# Design review: a nanobody against an SRPBCC domain-containing protein

The target, an SRPBCC domain-containing protein from the Bacteroidota/Chlorobiota group: MADINHRITIKASAKKIYELIATKEGIQKWLTKEDGWKIKGKENLGDTLLFYFGENHHEMRVSKLETNKEVKWDCTVGHPEWIGTSVTFIIESKGDENILHFAHKGWTKQTNFFKQCNQVWEGSLIDIKNVVEAK

The starting nanobody: QVQLQESGGGLVQAGGSLRLSCAASGSLIDSKIVGWYRQAPGKQRELVAHSTISGITSYADSVKGRFTISRDNAKNTVYLQMNSLKPEDTAVYYCNAERLRLFNGPIDYWGQGTQVTVSS

A model of the two together, with the target as the first chain:
Amino acid sequence: MADINHRITIKASAKKIYELIATKEGIQKWLTKEDGWKIKGKENLGDTLLFYFGENHHEMRVSKLETNKEVKWDCTVGHPEWIGTSVTFIIESKGDENILHFAHKGWTKQTNFFKQCNQVWEGSLIDIKNVVEAK
Amino acid sequence: QVQLQESGGGLVQAGGSLRLSCAASGSLIDSKIVGWYRQAPGKQRELVAHSTISGITSYADSVKGRFTISRDNAKNTVYLQMNSLKPEDTAVYYCNAERLRLFNGPIDYWGQGTQVTVSS
């Protein structure tokens, strides 16, 4: 059992960060990294988001939404190593800054694909920071 | 679509220095693994230097301490600083960028190469 963990300090409100991670419009601003990428589905609690990467996709059930604090996705369909894992974003307030805590939990082992995702997620947090701090 | 173009090669005497540049079109340098490879006549292409997405670098033993890979995000450019050059460093040097993905395997992009010739 292995987890991916990252954290980054963002000079923006919790509300702006939350909108970036909790809405399809927000997610599209930082997660789009390859040809054929698109988001389908719904972002409400209990709904499923579908993240396409060309012909392949992950179906992520939105299992937690705490406004300005937390978003959680559970992978139900997708890459075999993702199924049964969870992605979490937790916003910790520090005055006019916030710390964004990211985790992708429940991997069965640290494969080459695990290591690949670890690096992509680290870059994703940097992208989130750059998007929200630009305006 | 990412295109890579190397520059900065040429002829240099042993003990000299060169800096190779790799200019990218598009958003190459953000969120990509970058590297330099080289191929001498009659030999297989070999890794020279490598930088992960998080900036962790590694080097072939034959160049460690002499070569440094770096990035300039503002110029979307990757560099290879080559010091204390030896005749055995003579090769065509290739820039590589590798896009990691959340489902599919990596995508590799390659430049056309630049010649480095080190005379004794």
């Amino acid at each position: 059992m292995a987890d991916i963990n990252h954290r980054i300090t963002i000079k923006a409100s919790a509300k702006k960060i939350y909108e970036l991670i909790a809405t399809k419009e927000g997610i599209q601003k930082w997660l789009t990294k390859e040809d054929g990428w698109k988001i389908k589905g719904k972002e409400n609690l209990g709904d499923t988001l579908l993240f396409y990467f060309g012909e392949n996709h992950h179906e992520m059930r939105v299992s937690k939404l705490e406004t300005n604090k937390e978003v959680k996705w559970d992978c139900t369909v997708g890459h075999p190593e993702w199924i049964g894992t969870s992605v979490t974003f937790i916003i910790e307030s520090k005055g006019d800054e916030n710390i964004l805590h990211f985790a992708h939990k429940g991997w069965t082992k640290q494969t080459n694909f695990f290591k690949q995702c670890n690096q992509v997620w680290e870059g994703s947090l940097i992208d989130i920071k750059n998007v929200v701090e630009a305006k | 679509q990412v295109q890579l173009q190397e520059s900065g090669g040429g002829l240099v005497q042993a003990g000299g220095s060169l800096r190779l540049s790799c200019a990218a079109s598009g958003s190459l340098i953000d969120s990509k693994i970058v590297g330099w490879y080289r191929q001498a006549p009659g030999k297989q292409r070999e890794l020279v230097a490598h930088s992960t997405i998080s900036g962790i670098t590694s080097y072939a033993d034959s160049v460690k301490g002499r070569f440094t890979i770096s990035r300039d995000n503002a110029k979307n450019t990757v560099y290879l600083q080559m010091n204390s050059l030896k005749p055995e460093d003579t090769a065509v040097y290739y820039c590589n960028a590798e896009r990691l993905r959340l489902f599919n395997g990596p995508i590799d992009y390659w430049g056309q190469g630049t010649q480095v010739t080190v005379s004794s």

The site combines a hydrophobic patch (target F53, W82, F113, C117, V120, W121), an acidic loop (E34, D35) and a helical stretch from Q116 to N130. At the start, the binder's CDR3 supplies most contacts, with CDR1 and CDR2 beside the helix. Numbering is sequential along each chain and follows no antibody scheme. Every structure and every statement about binding comes from computation, not measurement.

1. The first step edits T to I at position 52 and I to F at 53, in CDR2, and R to Y at 99, in CDR3. The variant is far less likely to bind, by the model. Originally, binder I53 rests against target Q119, binder T52 grazes that residue, and binder R99 grazes target K33 and E34. The variant cannot be placed reliably, so no single edit can be blamed. The starting design remains the running best.

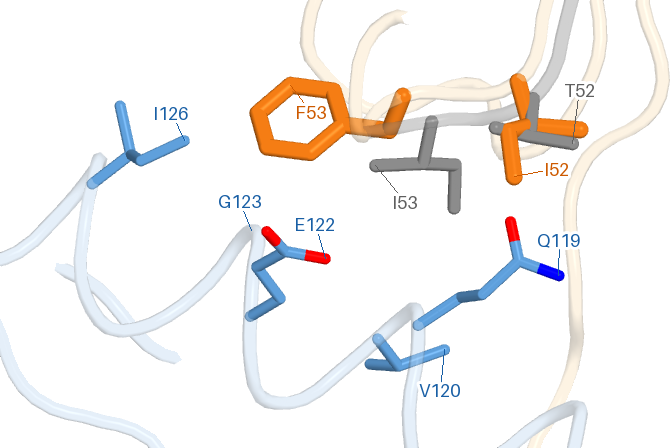
Binder edits I to F at 53 and T to I at 52, overlaid on the earlier pose, with old side chains gray, new ones orange, and target Q119, V120, E122, G123 and I126 blue. Only one of the repeated predictions is pictured each time, with dashes for its possible hydrogen bonds; the text follows the consensus of the predictions, so the two can differ.

2. K to Y at position 32, in CDR1, is predicted to stabilize the complex and is carried forward. Neither side chain holds a steady target contact, but the binder shifts. Its S31 now meets target I126, its F103 reaches target W37, and its I53 moves from target Q119 to E122. Binder L100 leaves target Q116, and binder D30 no longer sits close to the like-charged target D127. The benefit seems indirect, perhaps including relief of that repulsion.

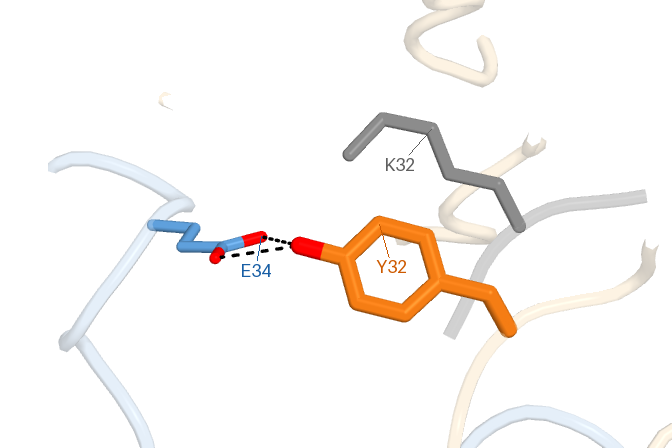
K to Y at binder position 32, with target E34.

3. S to R at position 54, in CDR2, makes binding less likely, by the model. Serine only brushes target E122, whereas arginine lies against it and forms a salt bridge. The contacts do not explain the loss, though an exposed charge pair may not repay the cost of ordering a long side chain. Serine stays.

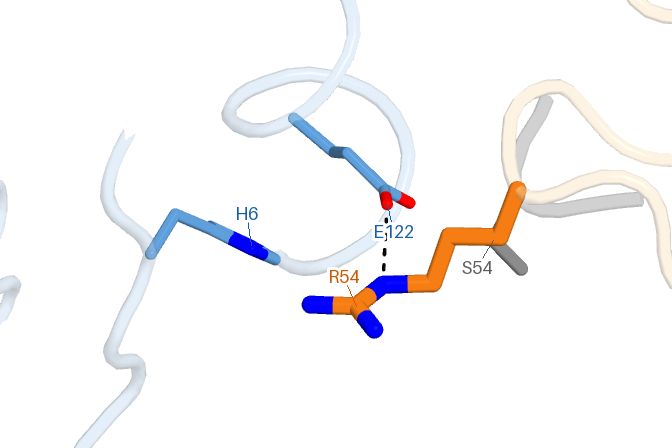
S to R at binder position 54, with target H6 and E122.

4. F to W at position 103, in CDR3, leaves predicted stability about the same. Both rings touch target F53, H58 and H79, but tryptophan trades target W37, W82 and F113 for N56 and G78. Binder Q1 also gains a backbone hydrogen bond to target E34. The exchange looks roughly even, and phenylalanine is retained.

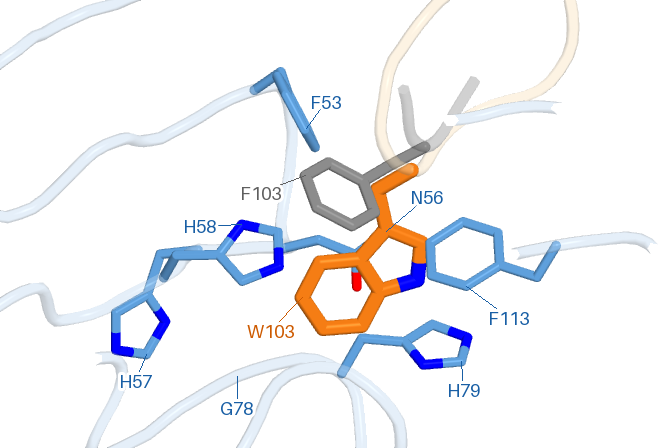
F to W at binder position 103, with target F53, N56, H58, G78 and H79.

5. With L to F at position 102, in CDR3, the design is more likely to bind, by the model, and becomes the running best. Phenylalanine keeps leucine's contacts with target W82, C117, V120 and W121, gives up W37, and adds a backbone hydrogen bond to Q116. A larger, flat side chain plausibly fits this tryptophan-lined pocket better.

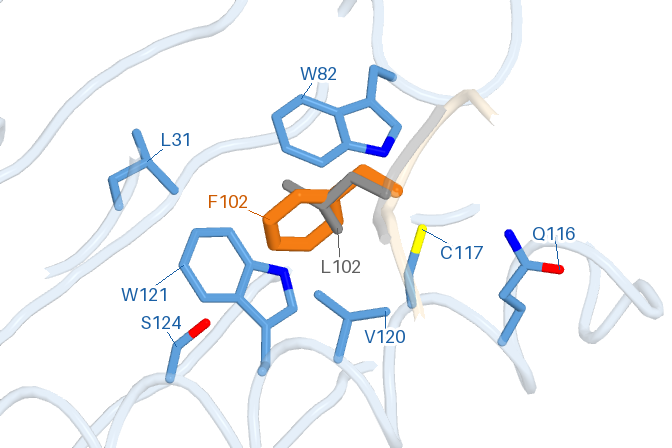
L to F at binder position 102, with target W82, Q116, C117, V120 and W121.

6. Y to Q at position 32 has little effect on predicted binding. In the running best, the tyrosine now hydrogen-bonds to target E34, while glutamine finds no lasting partner. That bond therefore seems dispensable, and step 2 may owe more to removing lysine than to adding tyrosine. The binder keeps Y32.

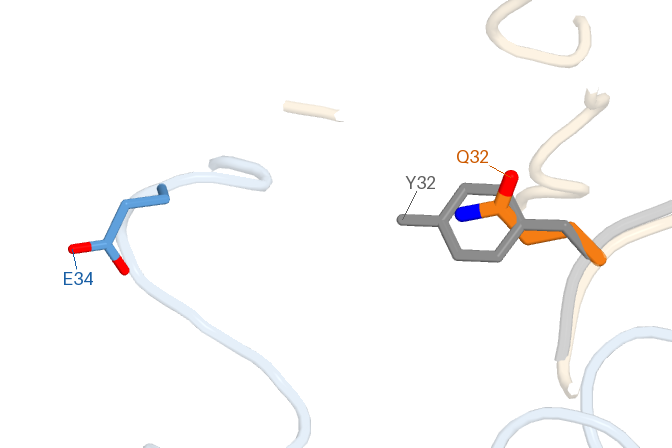
Y to Q at binder position 32, with target E34.

7. This step edits D to N at position 30, in CDR1, with R to K at 99 and Y to H at 109, in CDR3. Together they are predicted to stabilize the complex, and all enter the running best. Position 30 keeps its contact with target I126 and hydrogen bond to N130, position 99 keeps its salt bridge to target D127, and position 109 loses a faint touch on target E34. Elsewhere, binder R101 gains contact with target T32 and a hydrogen bond to the K33 backbone, and binder F102 gains a backbone bond to target E34. Packing of binder R101 against target D35, and of binder F103 against target W37, is lost. A better-seated CDR3 or less negative charge near target D127 could account for the gain, but no edit is isolated.

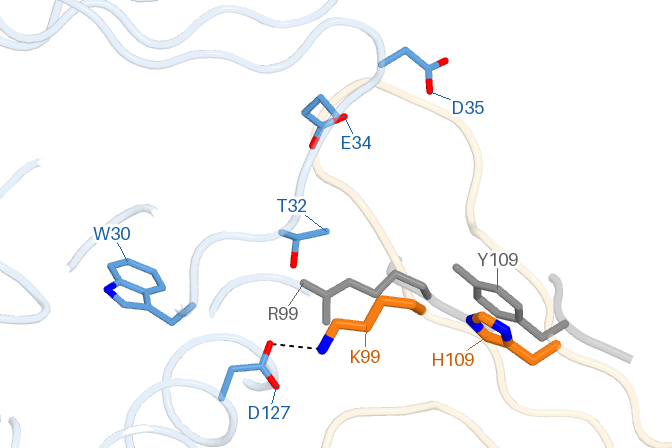
R to K at binder position 99 and Y to H at 109, with target W30, T32, E34, D35 and D127.

8. I to A at position 53, in CDR2, is predicted to destabilize the complex. Isoleucine leans on target E122, whereas alanine scarcely reaches E122 or I126. The helix probably needs a longer side chain to cover it here, and isoleucine stays.

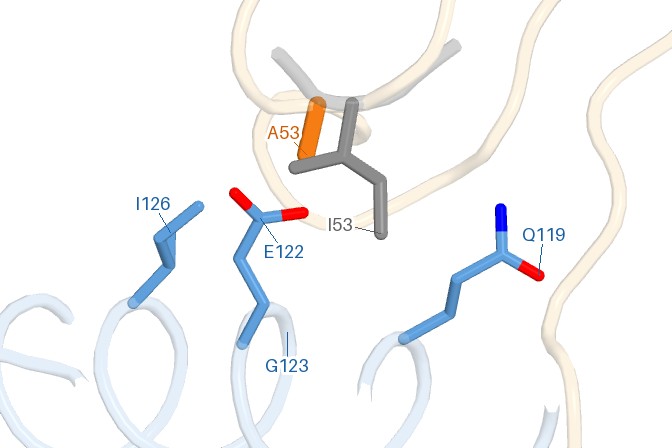
I to A at binder position 53, with target Q119, E122, G123 and I126.

9. This step combines I to K at position 53 with two CDR3 edits, L to M at 100 and F to L at 103. By the model, binding becomes far less likely, and none is kept. Binder K53 forms a salt bridge with target E122 and touches G123 and I126, but binder M100 has only glancing contacts where leucine rested on target Q119. Binder L103 touches just target N56 and F113, losing the backbone bond to E34 and most of the ring's neighbours. Binder R101 also lets go of target T32 and K33. The new charge pair apparently cannot offset these losses, whose individual weights are unknown.

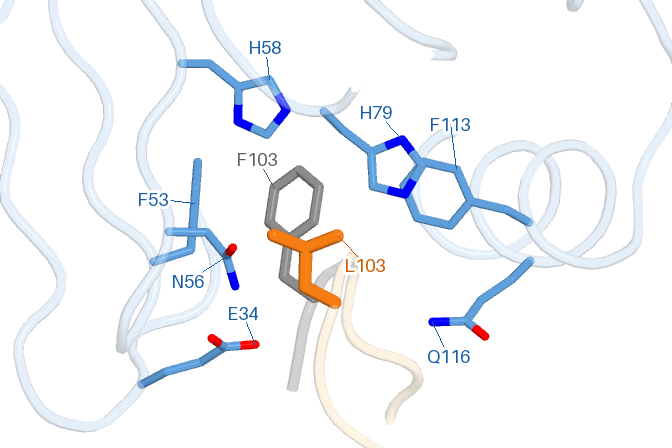
F to L at binder position 103, with target E34, F53, N56, H58, H79 and F113.

10. F to V at position 103 leaves the design about as likely to bind, by the model. Valine gives up target H58, H79, W82 and F113, but still touches E34 and F53 and keeps the backbone bond to E34. This suggests that the ring is not essential, and that smaller size at 103 alone does not explain step 9. The running best is unchanged.

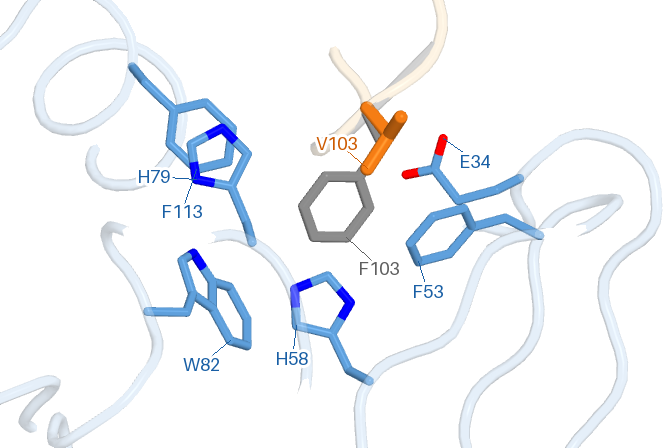
F to V at binder position 103, with target E34, F53, H58, H79, W82 and F113.

11. S to R at position 31, in CDR1, is predicted to destabilize the complex and is dropped. Serine fits against target G123 and I126 and hydrogen-bonds to D127. Arginine bonds to the G123 backbone and forms a salt bridge with D127, but binder K99 then switches from D127 to target D35. Binder N30 loses target I126, and binder R101 loses target T32. The long side chain appears to compete for an acid that already has a partner.

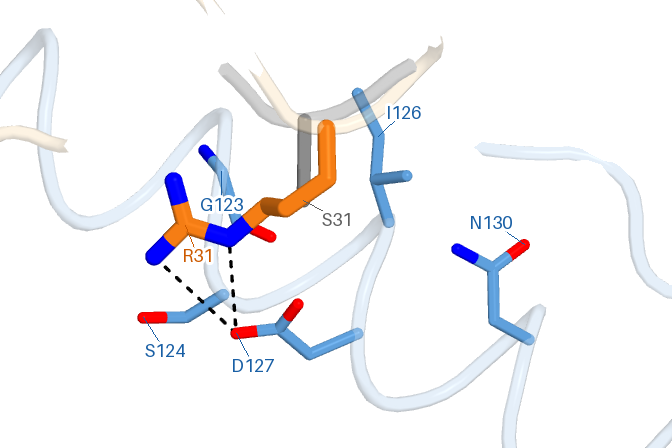
S to R at binder position 31, with target G123, S124, I126, D127 and N130.

12. R to K at position 101, in CDR3, makes the design far less likely to bind, by the model. Lysine preserves the salt bridge to target D35 and the backbone bond to Q116, but leaves T32, K33 and E34 for target F53. Binder F102 and F103 also lose their backbone bonds to target E34. Charge alone seems insufficient: arginine's broad, hydrogen-bonding tip may hold the two loops together. Arginine stays.

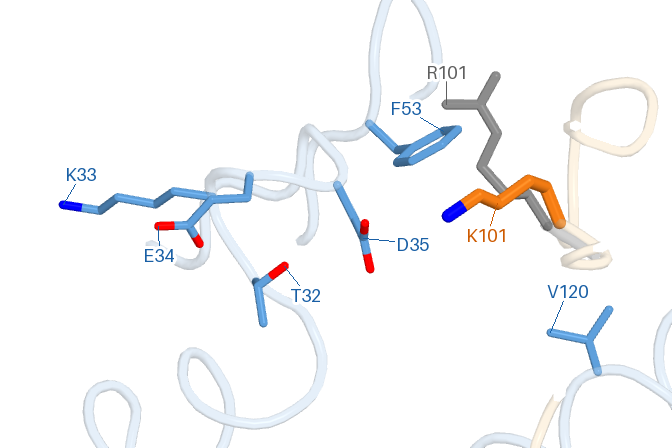
R to K at binder position 101, with target T32, K33, E34, D35 and F53.

13. This step edits each CDR: N to E at position 30, S to I at 54 and L to Y at 100. The set is predicted to destabilize the complex greatly and is not kept. Position 30 still meets target I126 and N130, position 54 still skims target E122, and position 100 still rests on target Q119. These unchanged contacts neither explain the loss nor single out an edit.

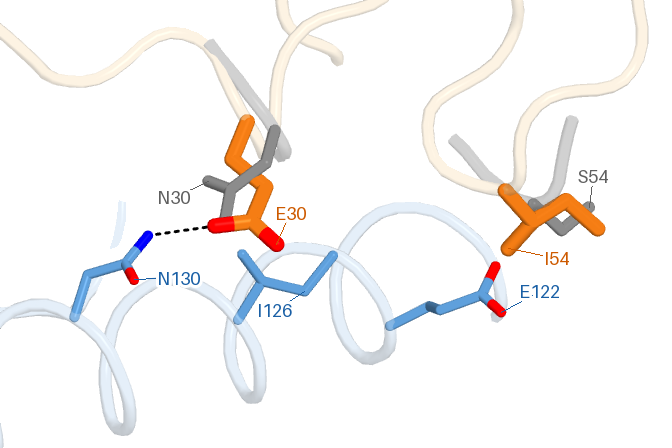
N to E at binder position 30 and S to I at 54, with target E122, I126 and N130.

14. R to Y at position 101 brings a large predicted destabilization. Tyrosine replaces the salt bridge to target D35 with a hydrogen bond and, like lysine, leaves T32, K33 and E34 for target F53. The backbone bonds from binder F102 and F103 to target E34 vanish again, supporting the idea that arginine organizes its neighbours. The running best stands.

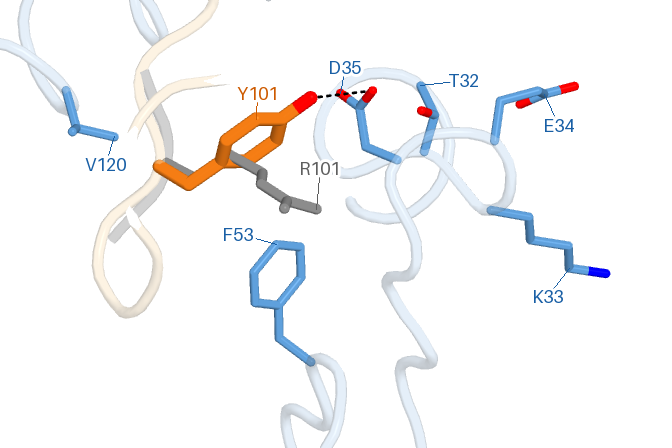
R to Y at binder position 101, with target T32, K33, E34, D35 and F53.

15. This step combines S to R at position 31, F to I at 102 and F to Y at 103. The result is much less likely to bind, by the model, and is set aside. Binder R31 again takes target D127 from binder K99. Binder I102 keeps target C117 and V120 but loses W82, W121 and the backbone bonds to E34 and Q116. Binder Y103 hydrogen-bonds to target H58 but loses its hold on E34. Poorer pocket filling may compound the penalty from step 11, though the effects cannot be separated.

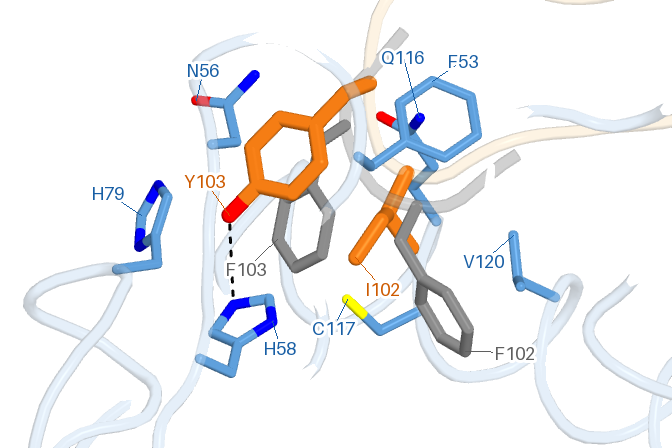
F to I at binder position 102 and F to Y at 103, with target F53, N56, H58, Q116, C117 and V120.

The overall best is the design from step 7, which is far more likely to bind than the start, by the model. It carries D to N at position 30, K to Y at 32, R to K at 99, L to F at 102 and Y to H at 109, and its interface is predicted with confidence.

Its sequence: QVQLQESGGGLVQAGGSLRLSCAASGSLINSYIVGWYRQAPGKQRELVAHSTISGITSYADSVKGRFTISRDNAKNTVYLQMNSLKPEDTAVYYCNAEKLRFFNGPIDHWGQGTQVTVSS

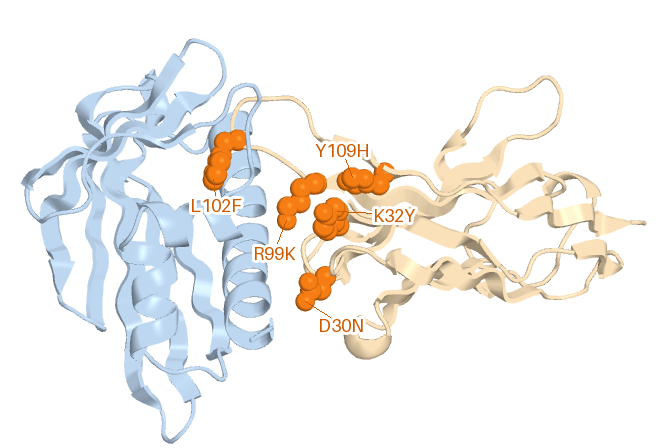
The whole final complex, with the target pale blue, the binder pale orange and side chains that differ from the start as orange spheres.

For this target, the predictions favor an interface carried by CDR3. They prefer arginine at binder position 101, against the target loop from T32 to D35, and phenylalanine at 102, in the pocket of target W82, C117, V120 and W121. Backbone bonds from binder 102 through 104 to target E34 accompany this arrangement. Position 103 is more forgiving, tolerating tryptophan or valine as single edits.

Along the target helix, the favored binder has a small polar S31 and a positive K99 sharing target D127, a neutral N30 beside target N130, and the bulk of I53 and L100 against target E122 and Q119. At binder position 32, an uncharged residue is preferred to lysine. The predictions discourage replacing binder R101, even with lysine, shrinking I53 to alanine, or placing arginine at 31 or 54, where an added salt bridge comes with weaker modelled binding.